Side-chain edits in a minibinder against a betaproteobacterial lipoprotein

The target was a lipoprotein from Betaproteobacteria.

Target sequence: MRFFCLYILLCISCQSLAEDALPKDVSSYLELRESCDHWRGEYGYDEERQADINWSICQSCSGTDAKLKKLKHKYKNQEKILTKLNELESEIEPKDKSAARQFCKKTRKPEWYK

Starting binder sequence: MDPHFEKMAKKLEEMVESGESSLEEIAAYAWFIGVRFGPRDSPEGKILEKILDEAKEKARANQ

Structure prediction before any mutation:
């Protein structure tokens, strides 16, 4: 009984990361979007924090609207997945699609990320 | 309105007024502000779009 339950818990955890919870592309996007939502709400209290915020916004927020739209289209016939994606606020980036690339091209990766 | 937004939007307006920033630099900073303070149809998003429109008009008038 205990060995069987432990084995099932390990399999469920693996499946939650890959299959039973969400498809991998959806779960990877949701992790990225959670990071975007976190960093876009943060304000720098010193230069190192501000550098973390700027870099993290670039890594996690740039292109998020387009990624979400593509996933909603891919999973349009899978109600549970589409419902999860629709919980997210769409169109959080400004209209100018090239502006994100221009901002992030000038944003330095903090040294501590290496 | 969020004081952080007001401070950043004022800096963006100063960039437009000074003429020292390119339209590309203004748009880049506006993207950074916009992604932090909500969607395009929010009060903040509308203010940013208005500032960007003003920058485009000024760029055309100064040719």
């Amino acid at each position: 009984m205990r060995f069987f339950c432990l084995y099932i818990l390990l399999c469920i955890s693996c499946q939650s990361l890959a299959e039973d919870a969400l498809p991998k592309d959806v779960s990877s996007y949701l992790e990225l979007r959670e990071s975007c939502d976190h960093w876009r709400g943060e304000y720098g209290y010193d230069e190192e924090r501000q550098a973390d915020i700027n870099w993290s916004i670039c890594q996690s927020c740039s292109g998020t609207d387009a990624k979400l739209k593509k996933l909603k289209h891919k999973y349009k016939n899978q109600e549970k997945i589409l419902t999860k994606l629709n919980e997210l606020e769409s169109e959080i980036e400004p209209k100018d699609k090239s502006a994100a690339r221009q901002f992030c091209k000038k944003t330095r990766k903090p040294e501590w990320y290496k | 309105m969020d004081p952080h937004f007001e401070k950043m939007a004022k800096k963006l307006e100063e960039m437009v007024e000074s003429g020292e920033s390119s339209l590309e630099e203004i748009a880049a900073y506006a993207w950074f502000i916009g992604v932090r303070f909500g969607p395009r149809d929010s009060p903040e998003g509308k203010i940013l779009e208005k500032i960007l429109d003003e920058a485009k008009e000024k760029a055309r008038a100064n040719q």

All structures and outcomes described here were computed predictions, not measurements.

The first variant was M1S+R36H. Binder M1 had no lasting contact with the target, while R36, on helix 2, lay against target R40, Y43 and I57 and hydrogen-bonded to the E42 backbone. Predicted affinity was higher, and this became the working design. H36 kept the same three neighbors but bonded to the backbone of target R40 instead, and binder E49 eased off target K95. Since S1 stayed free of the target, the histidine was the likelier cause, although the edits were not separated.

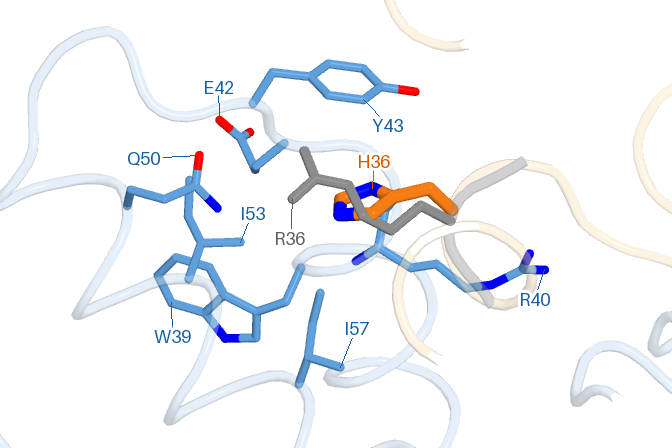
R36H, with the old side chain in gray, the new one in orange and target residues including R40, E42, Y43 and I57 in blue. Throughout, dashed lines are the polar contacts of just the one model drawn; the text counts only contacts that most of the models share.

E24H+R40W changed a helix 2 glutamate resting on target Q102 and an arginine in the following loop. That arginine formed salt bridges with target D65 and E91, bonded to the E91 and E93 backbones, and lay along P94 and K95. The variant scored level with the working design and was not kept. H24 only grazed Q102, and W40 retained just the main-chain bond to E91 and the contact with P94. The salt bridges seemed dispensable in this setting.

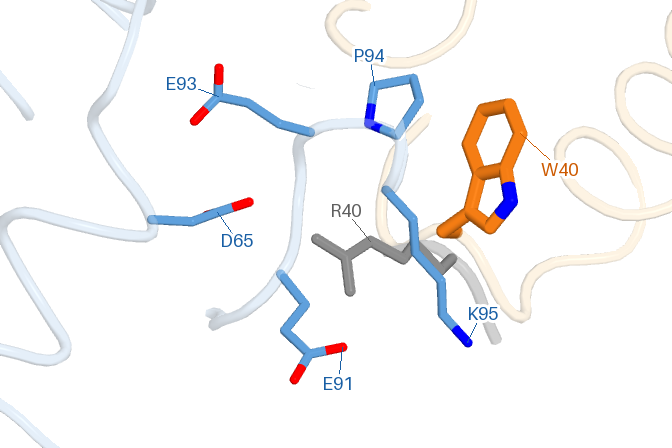
R40W beside target D65, E91, E93, P94 and K95.

E24L put leucine in place of the same glutamate next to target Q102. The calculation strongly disfavored it and could no longer place the binder reliably. A polar side chain may suit the neighboring glutamine amide better than a hydrocarbon does.

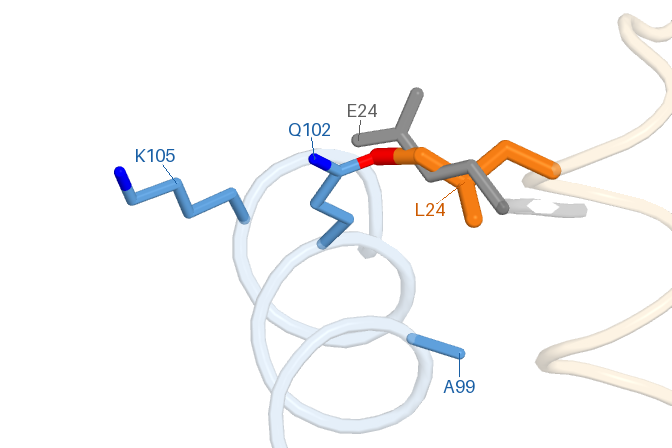
E24L with target A99, Q102 and K105.

V35F enlarged a helix 2 valine that touched target R40 and C61 and hydrogen-bonded to that arginine through its own backbone. Predicted affinity was much lower. No dependable complex emerged, perhaps because the ring needed more room than the site offered.

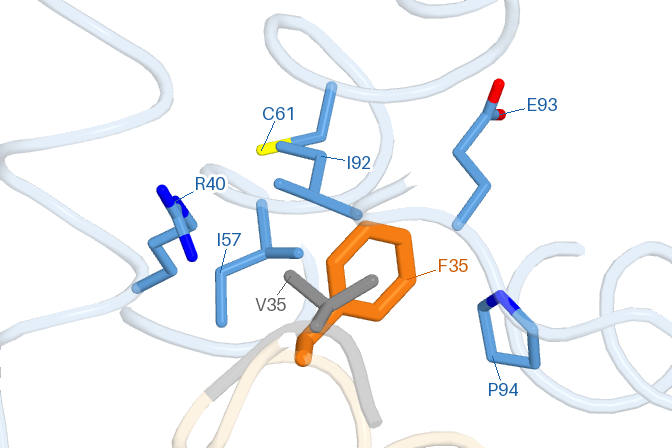
V35F among target R40, I57, C61 and E93.

V35A+E49L shortened that valine beside target R40 and C61 and replaced a helix 3 glutamate that brushed target K95. The pair scored far below the working design, with the binding geometry unresolved. Lost valine packing was a plausible cause, but L49 could have contributed.

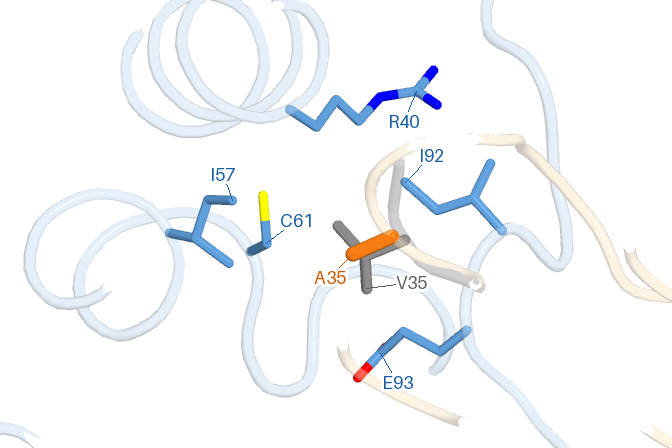
V35A overlaid on the earlier design's pose, near target R40, I57 and C61.

D2L altered a loop residue at the binder's N-terminal end that had no regular partner on the target. It was disfavored by the calculation, and the binder's placement became uncertain. The contacts did not explain this.

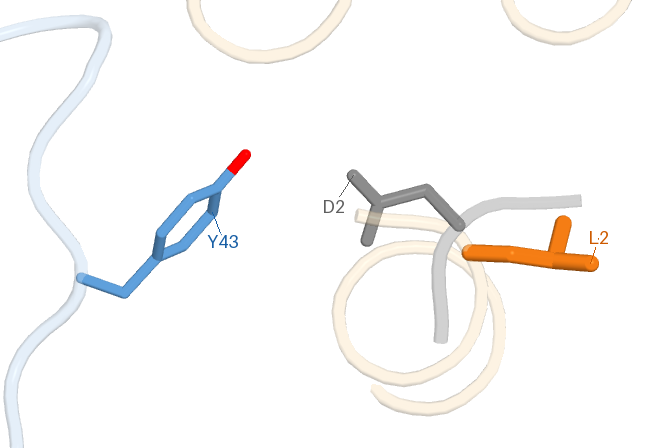
D2L shown with target Y43.

In G38V, a side chain was added to the loop glycine just past helix 2, which lightly touched target R40 and I92. Predicted affinity was lower, and the model settled on no clear arrangement. Glycine allows backbone angles that valine resists, so strain in the loop or simple crowding may have been responsible.

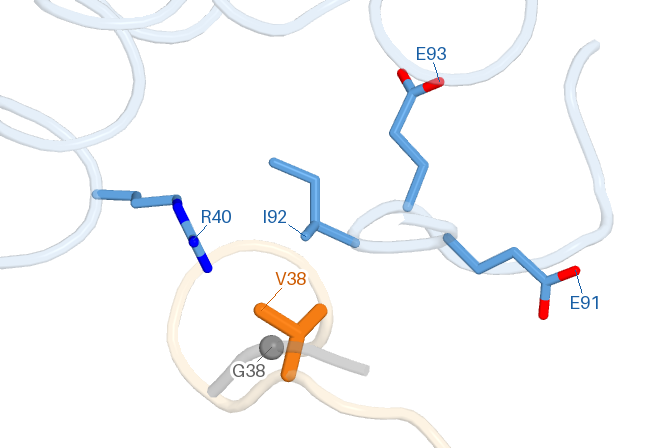
G38V near target R40, E91, I92 and E93.

A30M lengthened a helix 2 alanine that only just reached target P94. It scored far below the working design. There was no trustworthy complex to inspect, but methionine may have crowded either the proline or the binder's own helices.

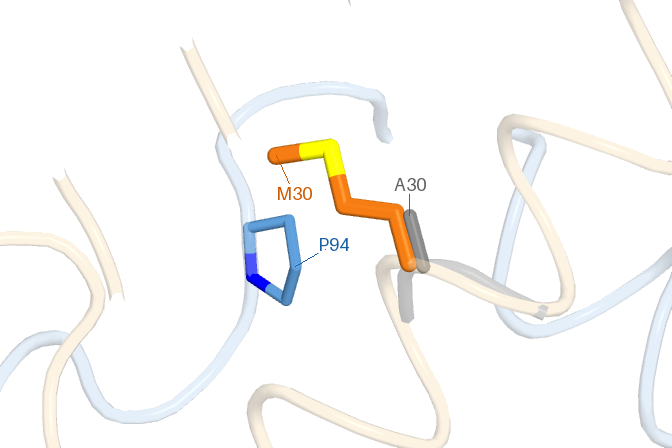
A30M superimposed on the earlier design's pose, with target P94.

A28L+V35I added bulk at two helix 2 sites, the alanine against target Q102 and F103 and the valine against target R40 and C61. The calculation heavily disfavored the combination and left the docking in doubt. Both edits preserved hydrophobic character, which suggested a problem of shape at one site or both.

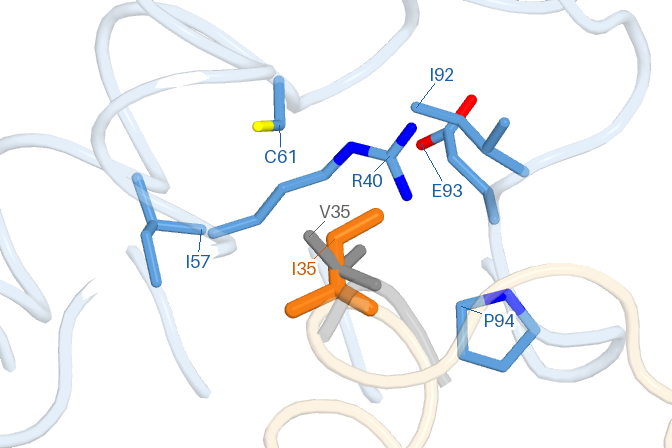
V35I with target R40, I57, C61 and I92.

H36K replaced the histidine that bonded to the target R40 backbone and leaned on R40, Y43 and I57. Predicted affinity was much higher, and K36 joined S1 in the working design. The lysine hydrogen-bonded to the backbones of both target R40 and E42 and stayed against Y43, although binder F37 lost its contact with that tyrosine. A flexible chain ending in an ammonium group probably let one residue serve two carbonyls, where arginine and histidine had each reached only one.

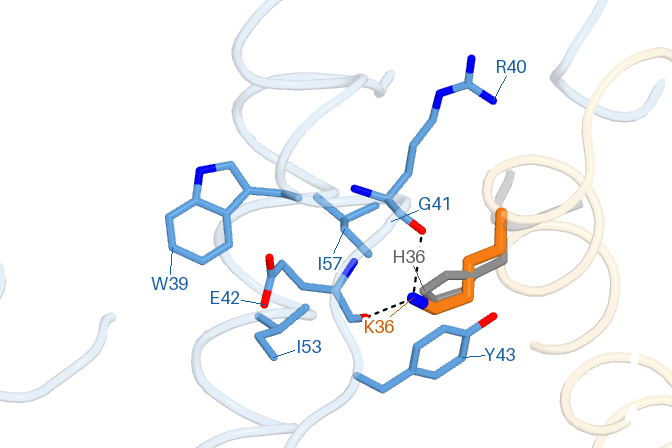
H36K beside target R40, G41, E42 and Y43.

A28M changed only the alanine facing target Q102 and F103. This variant scored far below the new working design. Methionine kept both neighbors and reached target K106, and binder V35 and F37 picked up contacts, but binder W31 lost touch with target C104. The longer side chain may have shifted the seating of helix 2, at a cost the added contacts did not repay.

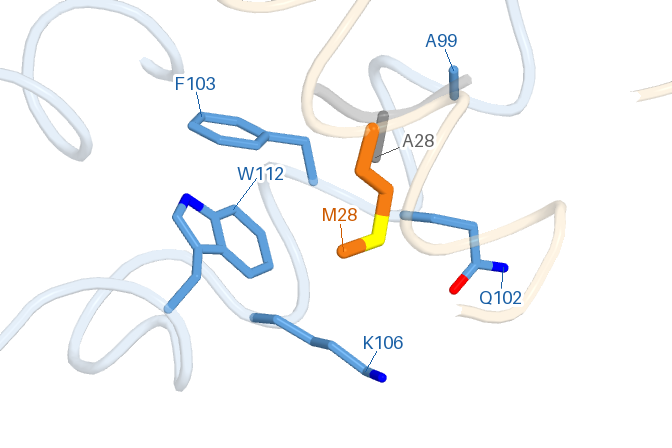
A28M with target A99, Q102, F103 and K106.

R40K exchanged the binder's loop arginine, salt-bridged to target D65 and E91 and stretched along E93 to K95, for another positive residue. Predicted affinity was essentially unchanged, and the arginine stayed. Lysine held the packing and main-chain bond with E91 but lost both salt bridges and sat near the like charge of target K95. As with tryptophan earlier, the surviving backbone bond may have mattered more than the side chain.

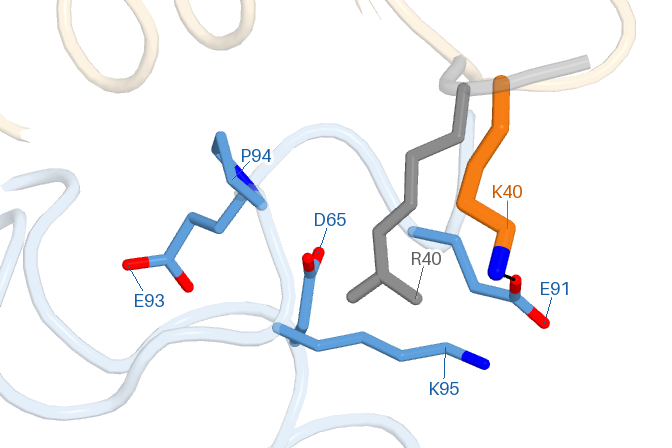
R40K near target D65, E91 and K95.

A28R+F32I altered adjacent turns of helix 2, where A28 met target Q102 and F103, and F32 met target N54, I57 and F103. The pair was strongly disfavored. R28 kept only F103, while I32 kept N54 and I57 but lost F103. Binder W31 also gave up its hydrogen bond to target E93 and its contact with A99, and binder E24 left Q102. Crowding at 28, loss of the aromatic ring at 32, or both could have unseated the helix.

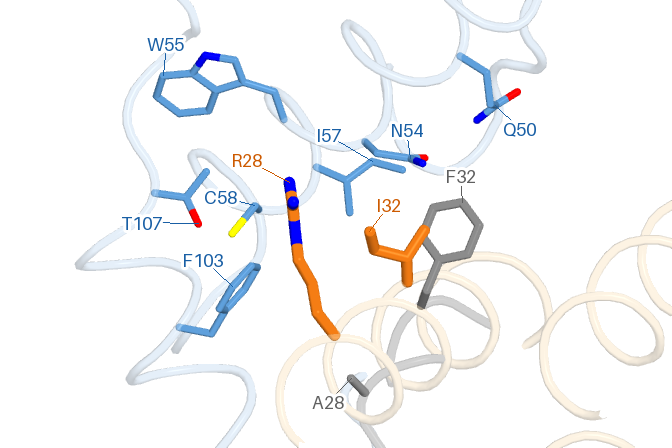
A28R+F32I with target N54, I57 and F103.

E24I placed a branched hydrophobic residue where the binder's glutamate met target Q102. Predicted affinity was far lower, and no reliable binding mode was found. Together with the leucine result, and the tolerance of histidine in a paired edit, this pointed to a need for polarity more than for negative charge.

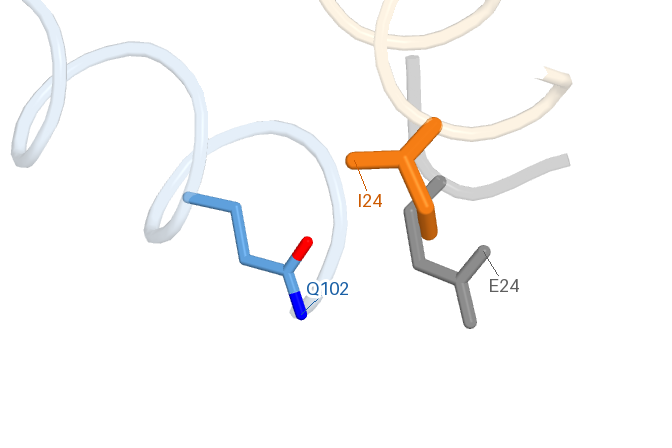
E24I next to target Q102.

A28N+A30E made two binder alanines larger and polar, one against target Q102 and F103 and the other at the edge of target P94. The variant scored far below the working design and could not be docked with confidence. Either the added volume or the cost of burying polar groups could have been to blame.

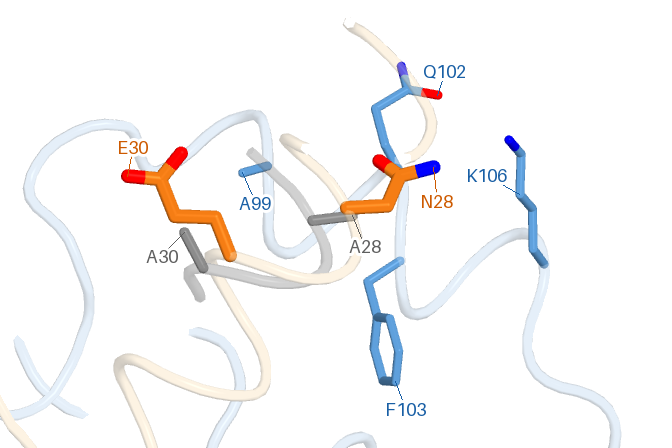
A28N+A30E with target A99, Q102, F103 and K106.

E25W+A28F brought two aromatic rings onto helix 2, where E25 had skimmed target K106 and A28 had sat against Q102 and F103. The calculation disfavored this by a wide margin, leaving the binder's position undefined. The tryptophan's share was unknown, but every variant that enlarged A28 had fared badly, consistent with a tight fit there.

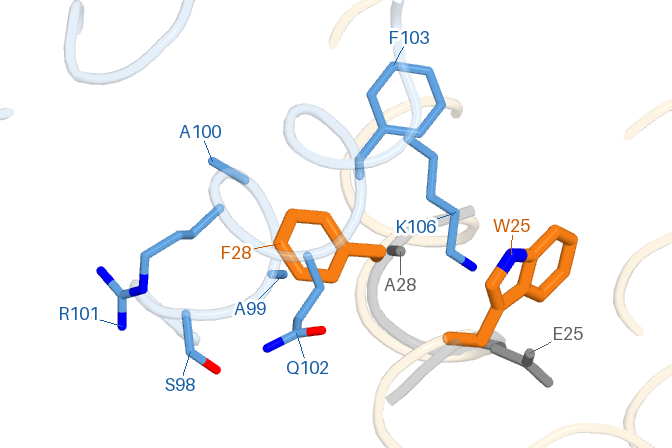
E25W+A28F laid over the earlier design's pose, near target Q102, F103 and K106.

K36T shortened the lysine that bridged the target R40 and E42 backbones and rested on Y43. Predicted affinity was much lower. Threonine made only glancing contact with target R40 and I57, apparently too short to reach the carbonyls. The effects spread as well: binder W31 lost target C61 and C104, and binder R40 lost its main-chain bond to target E91.

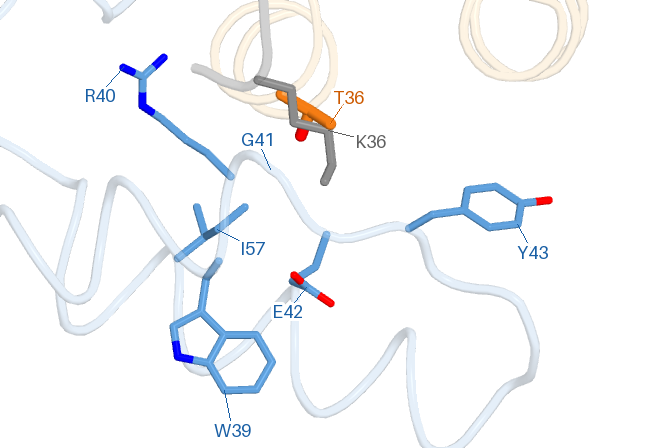
K36T beside target R40, E42, Y43 and I57.

G34A added a methyl group to a helix 2 glycine in faint contact with target I92. It was strongly favored by the calculation and was carried into the working design. A34 settled against target P94, as did L52 from binder helix 3, while binder W31 lost its contact with target C104. The methyl probably filled a small gap beside the proline ring, and alanine may also have steadied the helix.

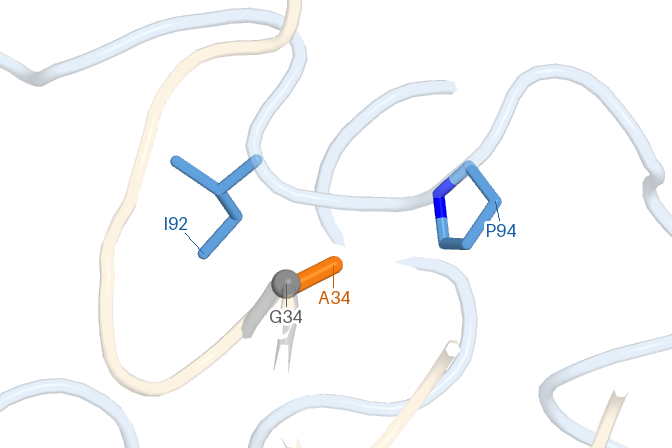
G34A with target I92 and P94.

E14K+R40K reversed a helix 1 charge that had no persistent target contact and replaced the loop arginine paired with target D65 and E91. The variant scored below the working design and was dropped. K14 remained unengaged, and K40 lost the arginine's bonds and lay near the positive target K95. Binder A27 also lost target A99, and binder E49 lost its bond to the K95 backbone. Unlike the earlier R40K, this variant lacked the main-chain bond to E91, which might explain the difference, though an effect of E14K could not be excluded.

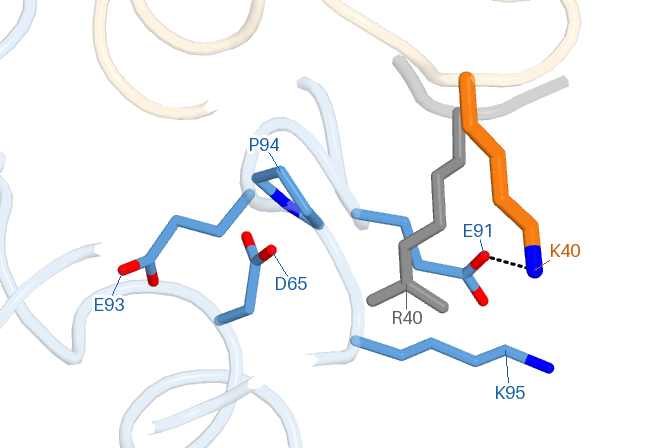
R40K among target D65, E91, P94 and K95.

The best design overall was the one reached with G34A, which differed from the start by M1S+G34A+R36K. Its predicted affinity was far higher than that of the starting design, and its interface was modelled with confidence.

Final binder sequence: SDPHFEKMAKKLEEMVESGESSLEEIAAYAWFIAVKFGPRDSPEGKILEKILDEAKEKARANQ

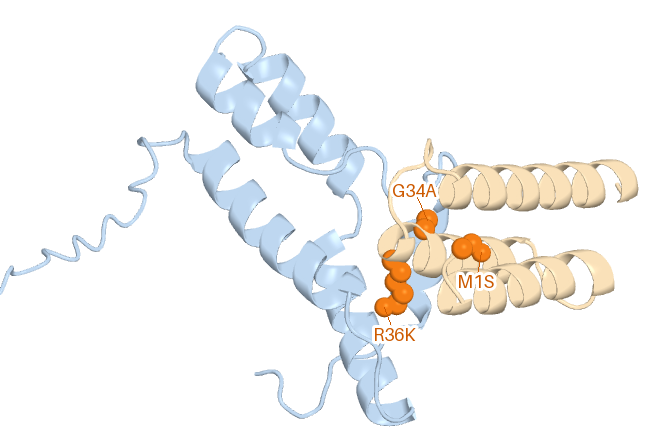
The whole final complex, with the target in pale blue, the binder in pale orange and the side chains that differ from the start as orange spheres.

Against this target, the predictions favored a closely seated helix 2 with large and small side chains in particular places. Binder W31 lay among target I57, C61, P94, A99 and F103 and hydrogen-bonded to E93, while F32 covered I57 and F103. The case for these aromatics rested mainly on their contacts, since W31 was never edited and F32 never alone. Around them, the calculation preferred alanine at 28 against target Q102 and F103, alanine at 34 against P94, and valine at 35. At 36 it favored lysine, with the reach to bond to the target backbone at both R40 and E42.

Toward the edges, the predictions favored a polar residue at binder position 24, glycine at 38 and, for unclear reasons, aspartate over leucine at 2. Arginine at 40 complemented target D65 and E91, although replacements were tolerated in variants that kept the main-chain bond to E91. The changes to avoid, by these calculations, were added bulk at 28 or 30, resizing V35, an aliphatic residue at 24 and a short side chain at 36.